# Side-chain replacements in a minibinder for a bacterial SRPBCC family protein

The binder covers a largely hydrophobic surface of its target, a bacterial SRPBCC family protein. Helices, strands and loops line this surface with aliphatic and aromatic side chains, and charged residues flank it. The third helix of the 64-residue minibinder makes most of the contacts, with support from the first two. Every structure and binding effect described here comes from computation, not measurement.

Target sequence: MTTYSSKPVDVAMPASTVFDRISSLDTFQERINQLPEEVKAKIGSVTFTEDTIVINAAPMGDMTLRVTERVPAKRLALTAENAPVPIVLSVNLNEKDADTTEVITSIDVEMPAMLRPMVGPKLQEAAEKFGDMIKNLAFVK

Starting binder: MNKEEIKKEIKDFEKSLDEDDFEKAKEAFDELIKELDNSEDEDEVFEQFYLIMFIFFLKFILNL

Backbone model:
């Protein structure tokens, strides 16, 4: 299992607030429902429940990310089900003070070593973008 | 966040997508840019951009 992690990003919220906002996956479904119809048509089938994200990832079909770790104010992890290789997405929180949380996001992938030189840089870039996305999604109420 | 900053992030993000997802993402982002020009609540539209980016990010990760 190879880990690709973001640089730390600071969010101006307590860690419990960040955690509560990112761990309640079903609240993101309401935001999806509010998207313009033209936009919904382009993103394809996606459903957020309390513990899962089901997304059509053609050509693979519908794939499920399931919450497998929930450590309040510290860690959220989602594991891909039926993926061709093991994949874990995680968000790690470290409260720097009462009003600021350090966020580090990670992508854990088990892939054949011969593919790592080709895919590794893409995954590192993806891990950085994951961190930026979580920072901005934490402000979604 | 302002309109020019989000456009730059969109361009950088789109480069990481495969050809099919690039087309779909670009069309979705182009629609949201129109909404941004007409919206009274730009923060809400910015949140929508990040949600869409996250959805396409998941598609990318799951298709490795």
């Amino acid at each position: 299992m190879t880990t690709y992690s973001s640089k730390p990003v600071d969010v101006a919220m307590p860690a419990s607030t960040v955690f509560d906002r990112i761990s309640s996956l079903d609240t993101f479904q309401e935001r999806i429902n509010q998207l313009p119809e033209e936009v919904k048509a382009k993103i394809g089938s996606v459903t957020f429940t309390e513990d899962t994200i089901v997304i059509n990832a053609a050509p693979m079909g519908d794939m499920t990310l399931r919450v497998t770790e929930r450590v309040p104010a510290k860690r959220l992890a989602l594991t891909a089900e039926n993926a061709p290789v093991p994949i874990v997405l995680s968000v790690n929180l470290n409260e720097k003070d009462a009003d600021t949380t350090e966020v580090i996001t990670s992508i854990d992938v088990e892939m054949p070593a011969m593919l790592r030189p080709m895919v590794g840089p893409k995954l590192q870039e993806a891990a950085e973008k994951f961190g930026d996305m979580i920072k901005n999604l934490a402000f979604v109420k | 966040m302002n309109k020019e900053e989000i456009k730059k992030e969109i361009k950088d993000f789109e480069k990481s997508l495969d050809e099919d997802d690039f087309e779909k993402a670009k069309e979705a982002f182009d629609e949201l840019i129109k909404e941004l020009d007409n919206s009274e609540d730009e923060d809400e539209v910015f949140e929508q951009f990040y949600l869409i980016m996250f959805i396409f990010f998941l598609k990318f990760i799951l298709n490795l």

Each variant carries one replacement and is compared with the reference, the best design up to that point. The starting binder is the first reference.

## E to Q at position 47

Replacing E with Q at position 47 is predicted to be tolerated, and the reference stands. Both side chains rest against target V140 from the third helix. They are similar in size and both polar, so removing the charge alone seems to matter little.

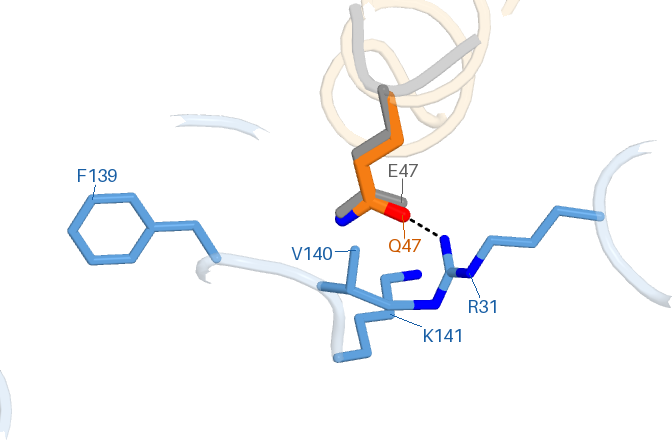
E to Q at position 47 near target R31, F139, V140 and K141, with the old side chain gray, the new one orange and target residues blue. Only one of the repeated predictions is pictured each time, with dashes for its possible hydrogen bonds; the text follows the consensus of the predictions, so the two can differ.

## E to D at position 31

With D in place of E at position 31, the binder is predicted to bind more weakly. E31, on the second helix, touches target V39 and lies near the like charge of target E38. The shorter D stays near that charge and loses V39, though it forms a salt bridge with target K42. The ion pair apparently cannot make up for the lost nonpolar contact.

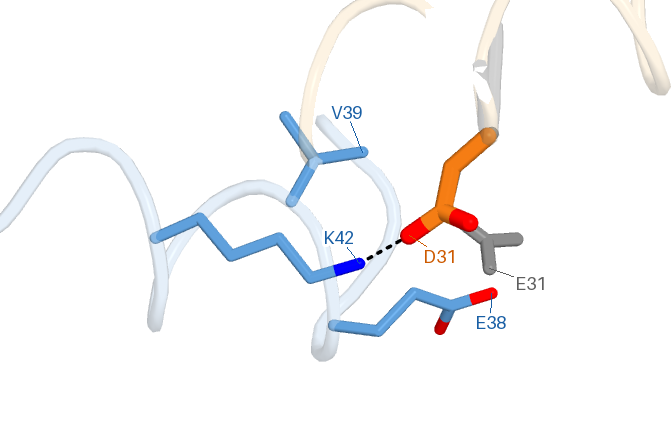
E to D at position 31, with target E38, V39 and K42.

## M to L at position 53

Changing M to L at position 53 is expected to leave affinity about the same. On the third helix, M only grazes target M133, while L settles against it. Elsewhere, binder D21 and F60 reach target K122, but contacts with target V39 and L137 drop away. The gains and losses may cancel, and M is kept.

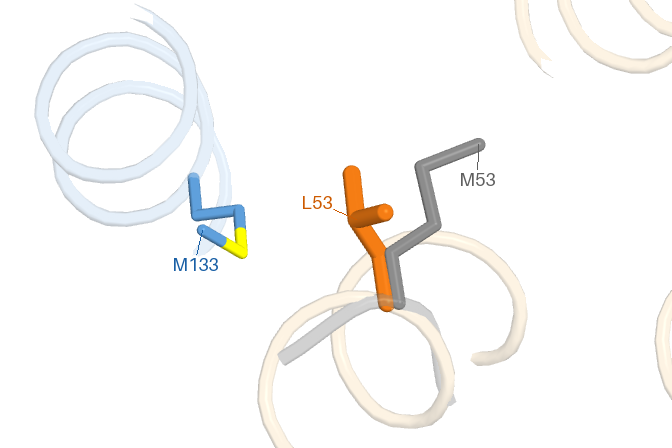
M to L at position 53, beside target M133.

## L to Y at position 58

The replacement of L with Y at position 58 is predicted to be severely damaging. L58 extends from the third helix to I53 and L65 on the target's strands. With Y, the complex cannot be modelled reliably, so its contacts are unknown. A plausible cause is that this hydrophobic site has no room for a ring and its hydroxyl.

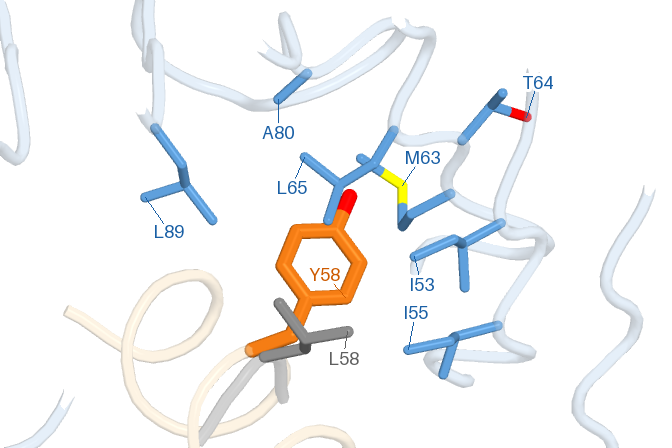
L to Y at position 58, among target I53, I55, M63, L65, A80 and L89.

## L to I at position 51

Going from L to I at position 51 is computed to be roughly neutral, so L stays. Both isomers meet target F28, R31 and I32 from the third helix. The new side chain adds target V140, while binder Y50, I52 and F54 lose some contact. The site seems to accept either branching pattern.

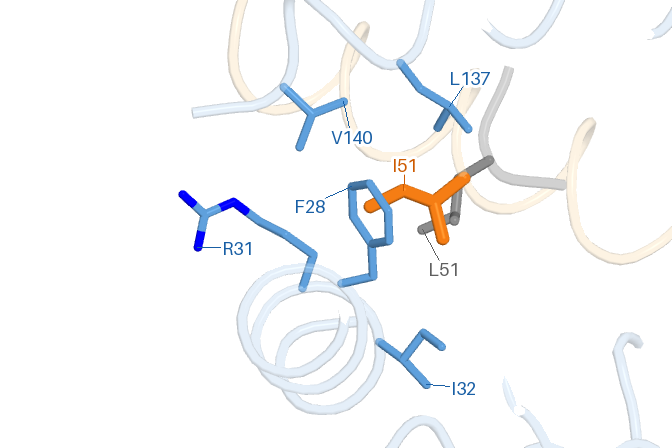
L to I at position 51, with target F28, R31, I32, L137 and V140.

## L to A at position 64

Trimming L to A at position 64 is expected to reduce affinity. L64, the binder's last residue, lies against target L123, which A hardly reaches. Binder F54 also loses target F130 and M133. Despite new contacts with target K129 elsewhere, the result suggests that the terminus needs a sizeable hydrophobic side chain.

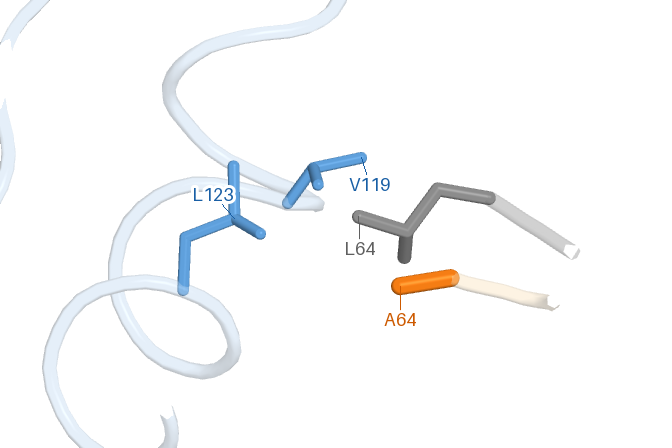
L to A at position 64, near target V119 and L123.

## I to M at position 55

Exchanging I for M at position 55 is predicted to impair binding. Binder I55, on the third helix, bridges target I32 and I43. M keeps I43 but trades I32 for target V46. Binder F54 also loses target F48, and binder K59 loses its hydrogen bond to the backbone of target N56. The compact, branched side chain probably seats this stretch of helix better.

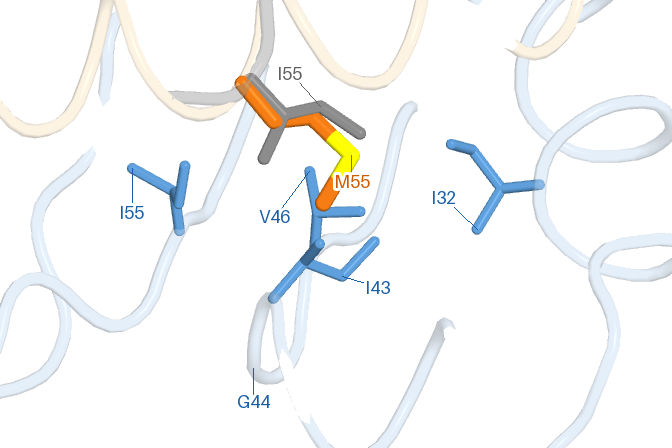
I to M at position 55, with target I32, I43, V46 and I55.

## E to F at position 47

With F replacing E at position 47, the binder is predicted to bind more tightly, and this variant becomes the reference. Where E touches only target V140, the ring also reaches target F28, R31 and L137. Nearby, binder E44 gains a salt bridge with target R31, while binder Y50 and L51 add target M133 and L137, respectively. Since Q makes little difference here, the benefit likely comes from filling a nonpolar site more than from removing the charge.

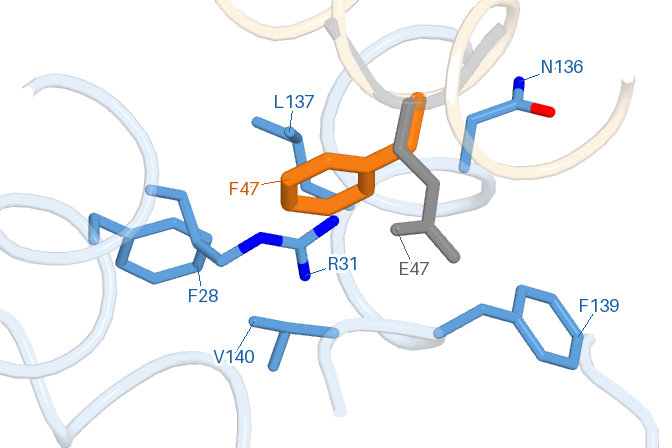
E to F at position 47, with target F28, R31, L137 and V140.

## F to Y at position 54

Changing F to Y at position 54 is computed to be strongly unfavorable. F54 projects from the third helix into a cluster of target F48, F130, M133 and L137, of which Y retains only L137. The sole chemical difference is a hydroxyl. Burying it without a hydrogen-bond partner would be costly, which may push the ring out of place.

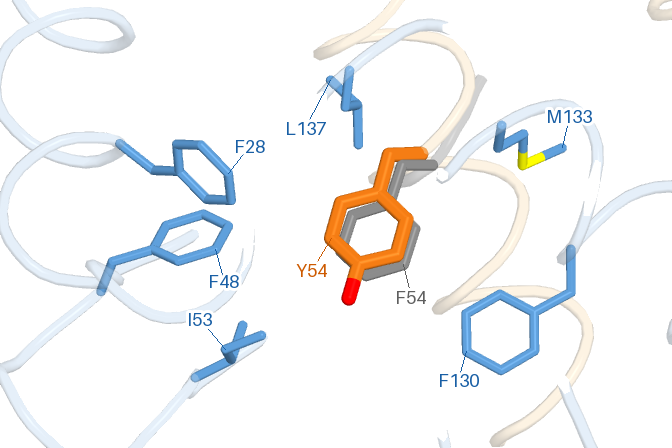
F to Y at position 54, among target F28, F48, I53, F130, M133 and L137.

## F to M at position 13

Affinity is expected to fall when F is replaced with M at position 13. From the first helix, F13 covers target K129 and M133, whereas M makes no lasting contact with the target. A broad, rigid ring seems to span the gap better than a flexible chain.

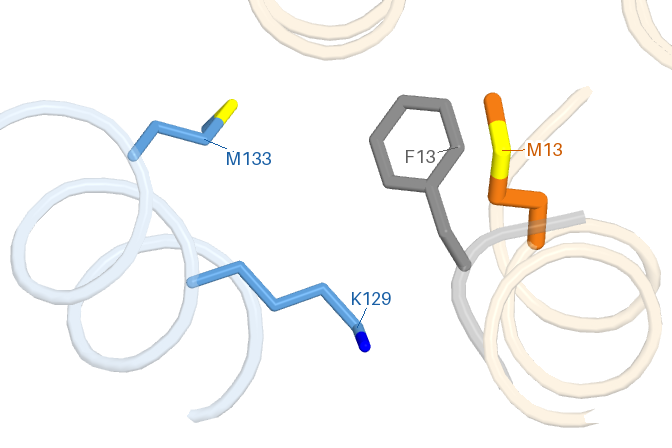
F to M at position 13, facing target K129 and M133.

## A to D at position 28

Replacing A with D at position 28 is predicted to impair binding severely. A28 sits on the second helix against target K42. D keeps that contact and adds a salt bridge, but binder E27 loses its close contact with K42 and binder L32 loses target P36. The carboxylate may be hard to bury here or may shift the helix, and D is also a poorer helix former than A.

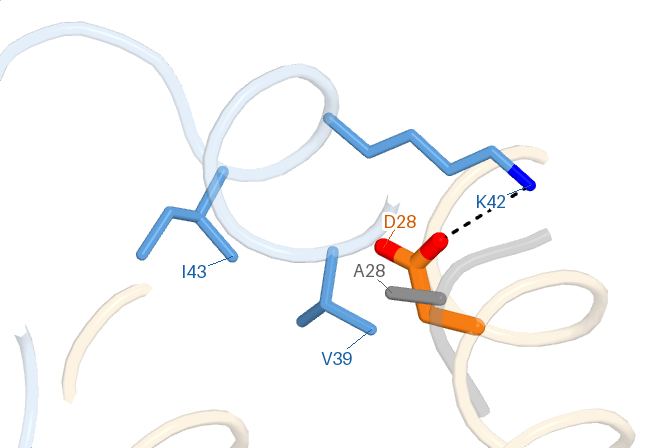
A to D at position 28, with target V39, K42 and I43.

## I to V at position 61

Shortening I to V at position 61 is predicted to be tolerated, without displacing the reference. Near the end of the third helix, both side chains meet target I87 and I107. The extra carbon of I appears dispensable as long as those contacts hold.

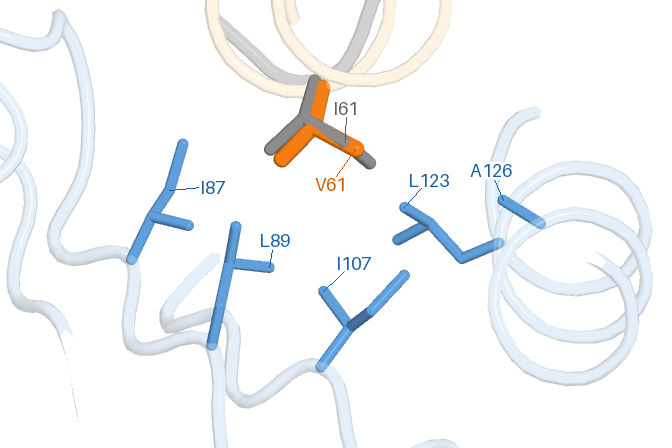
I to V at position 61, with target I87, L89, I107, L123 and A126.

## F to L at position 47

The binder is predicted to bind more weakly with L in place of F at position 47. L keeps target R31 and V140 but falls short of target F28 and L137. The contacts that binder Y50 and L51 gain alongside F also disappear. Taken with E and Q, this suggests that the site rewards the ring's size and shape as well as its hydrophobicity.

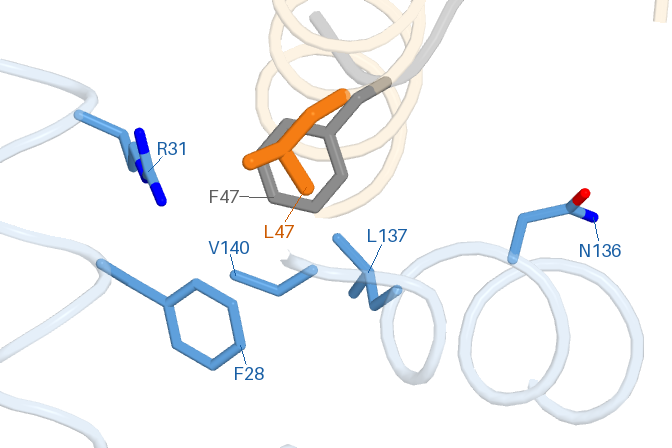
F to L at position 47, with target F28, R31, L137 and V140.

## E to I at position 31

Replacing E with I at position 31 is expected to enhance affinity, and the variant takes over as the reference, with F47 retained. In the outgoing reference, binder E31 presses against the like-charged target E38. The new side chain touches both E38 and target V39 and carries no charge. Relief of repulsion and added nonpolar contact probably both help, and D offers neither.

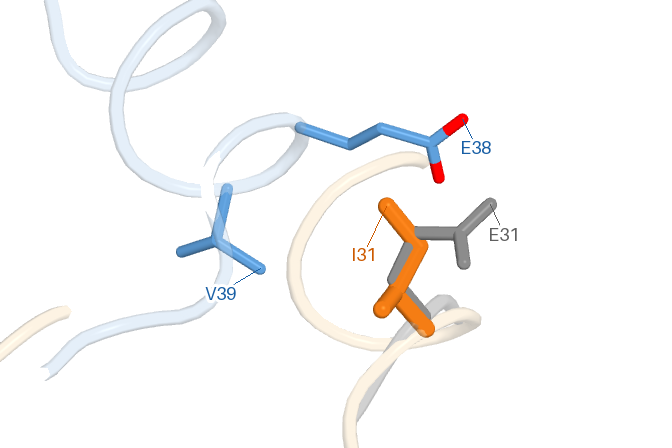
E to I at position 31, against target E38 and V39.

## L to M at position 32

Changing L to M at position 32 is predicted to be advantageous, so M32 joins I31 and F47 in the reference. From the second helix, both L and M touch target P36 and V39. Binder E35 gains target P36, while binder I52 loses target I43. These shifts do not clearly explain the gain, though the flexible M may fit the surface more closely.

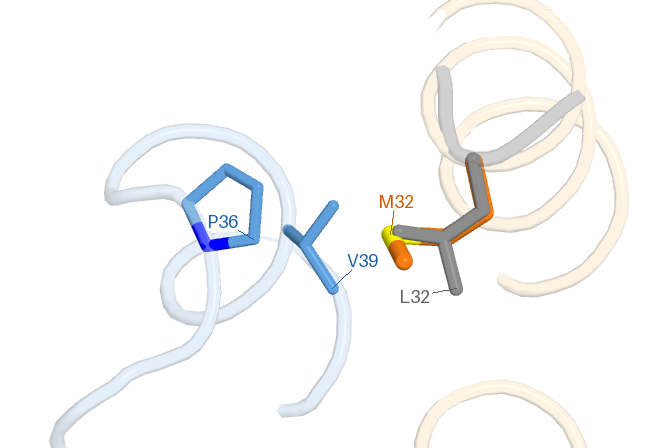
L to M at position 32, against target P36 and V39.

## D to E at position 43

Lengthening D to E at position 43 is computed to make little difference to binding, and D remains. Neither side chain holds a contact with the target from this part of the third helix, and the charge is unchanged.

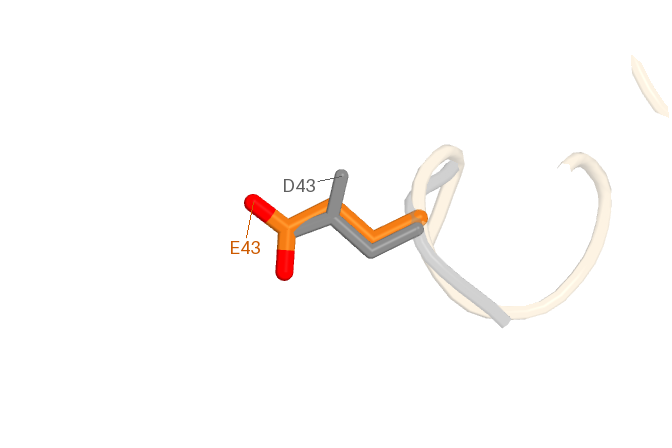
D to E at position 43, with no target residue close enough to be drawn.

## L to Q at position 64

The replacement of L with Q at position 64 is computed to be unfavorable. Q leaves target L123 and only brushes target V119, and binder D12 loses its salt bridge with target K129. Together with A, this suggests that the terminus needs both length and nonpolar character.

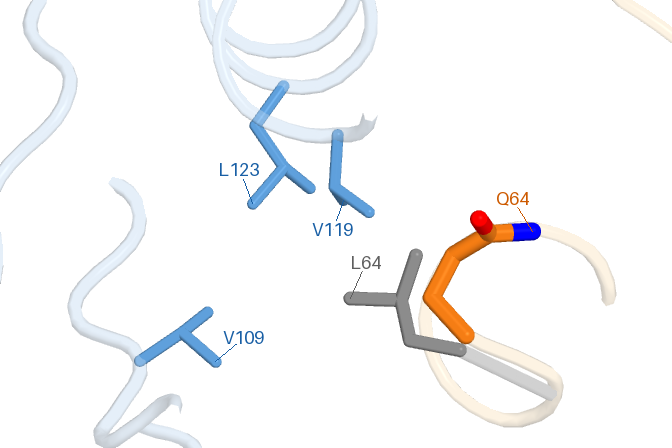
L to Q at position 64, near target V109, V119 and L123.

## The final design

The best design combines E to I at position 31, L to M at position 32 and E to F at position 47. It is predicted to bind far more tightly than the starting binder, and its interface is modelled with confidence.

Final binder: MNKEEIKKEIKDFEKSLDEDDFEKAKEAFDIMIKELDNSEDEDEVFFQFYLIMFIFFLKFILNL

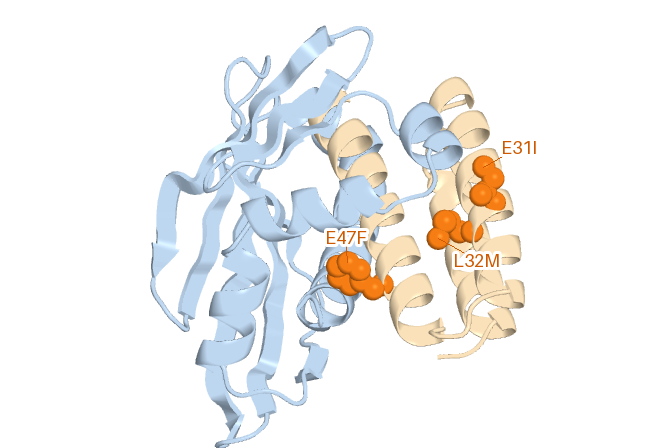
The final complex, with the target pale blue, the binder pale orange and side chains that differ from the start as orange spheres.

## What this target asks of a binder

The predictions favor a hydrophobic third helix with closely fitted side chains. Binder F47 reaches target F28, R31, L137 and V140, and F54 fills the cluster around target F48 and F130. Branched I55 and L58 suit the neighboring aliphatic surface, and L64 holds the terminus against target L123. Position 51 accepts L or I, position 53 M or L, and position 61 I or V.

On the supporting helices, the predictions favor aromatic F13 over target K129 and M133, small A28 against target K42, and nonpolar I31 and M32 along target P36, E38 and V39.

They disfavor Y at binder positions 54 and 58, M at 13 and 55, a small or polar residue at 64, and acids at 28 and 31. D at either of the last two positions forms a salt bridge with target K42 yet is predicted to weaken binding, so a new ion pair should not be pursued at the expense of nonpolar fit.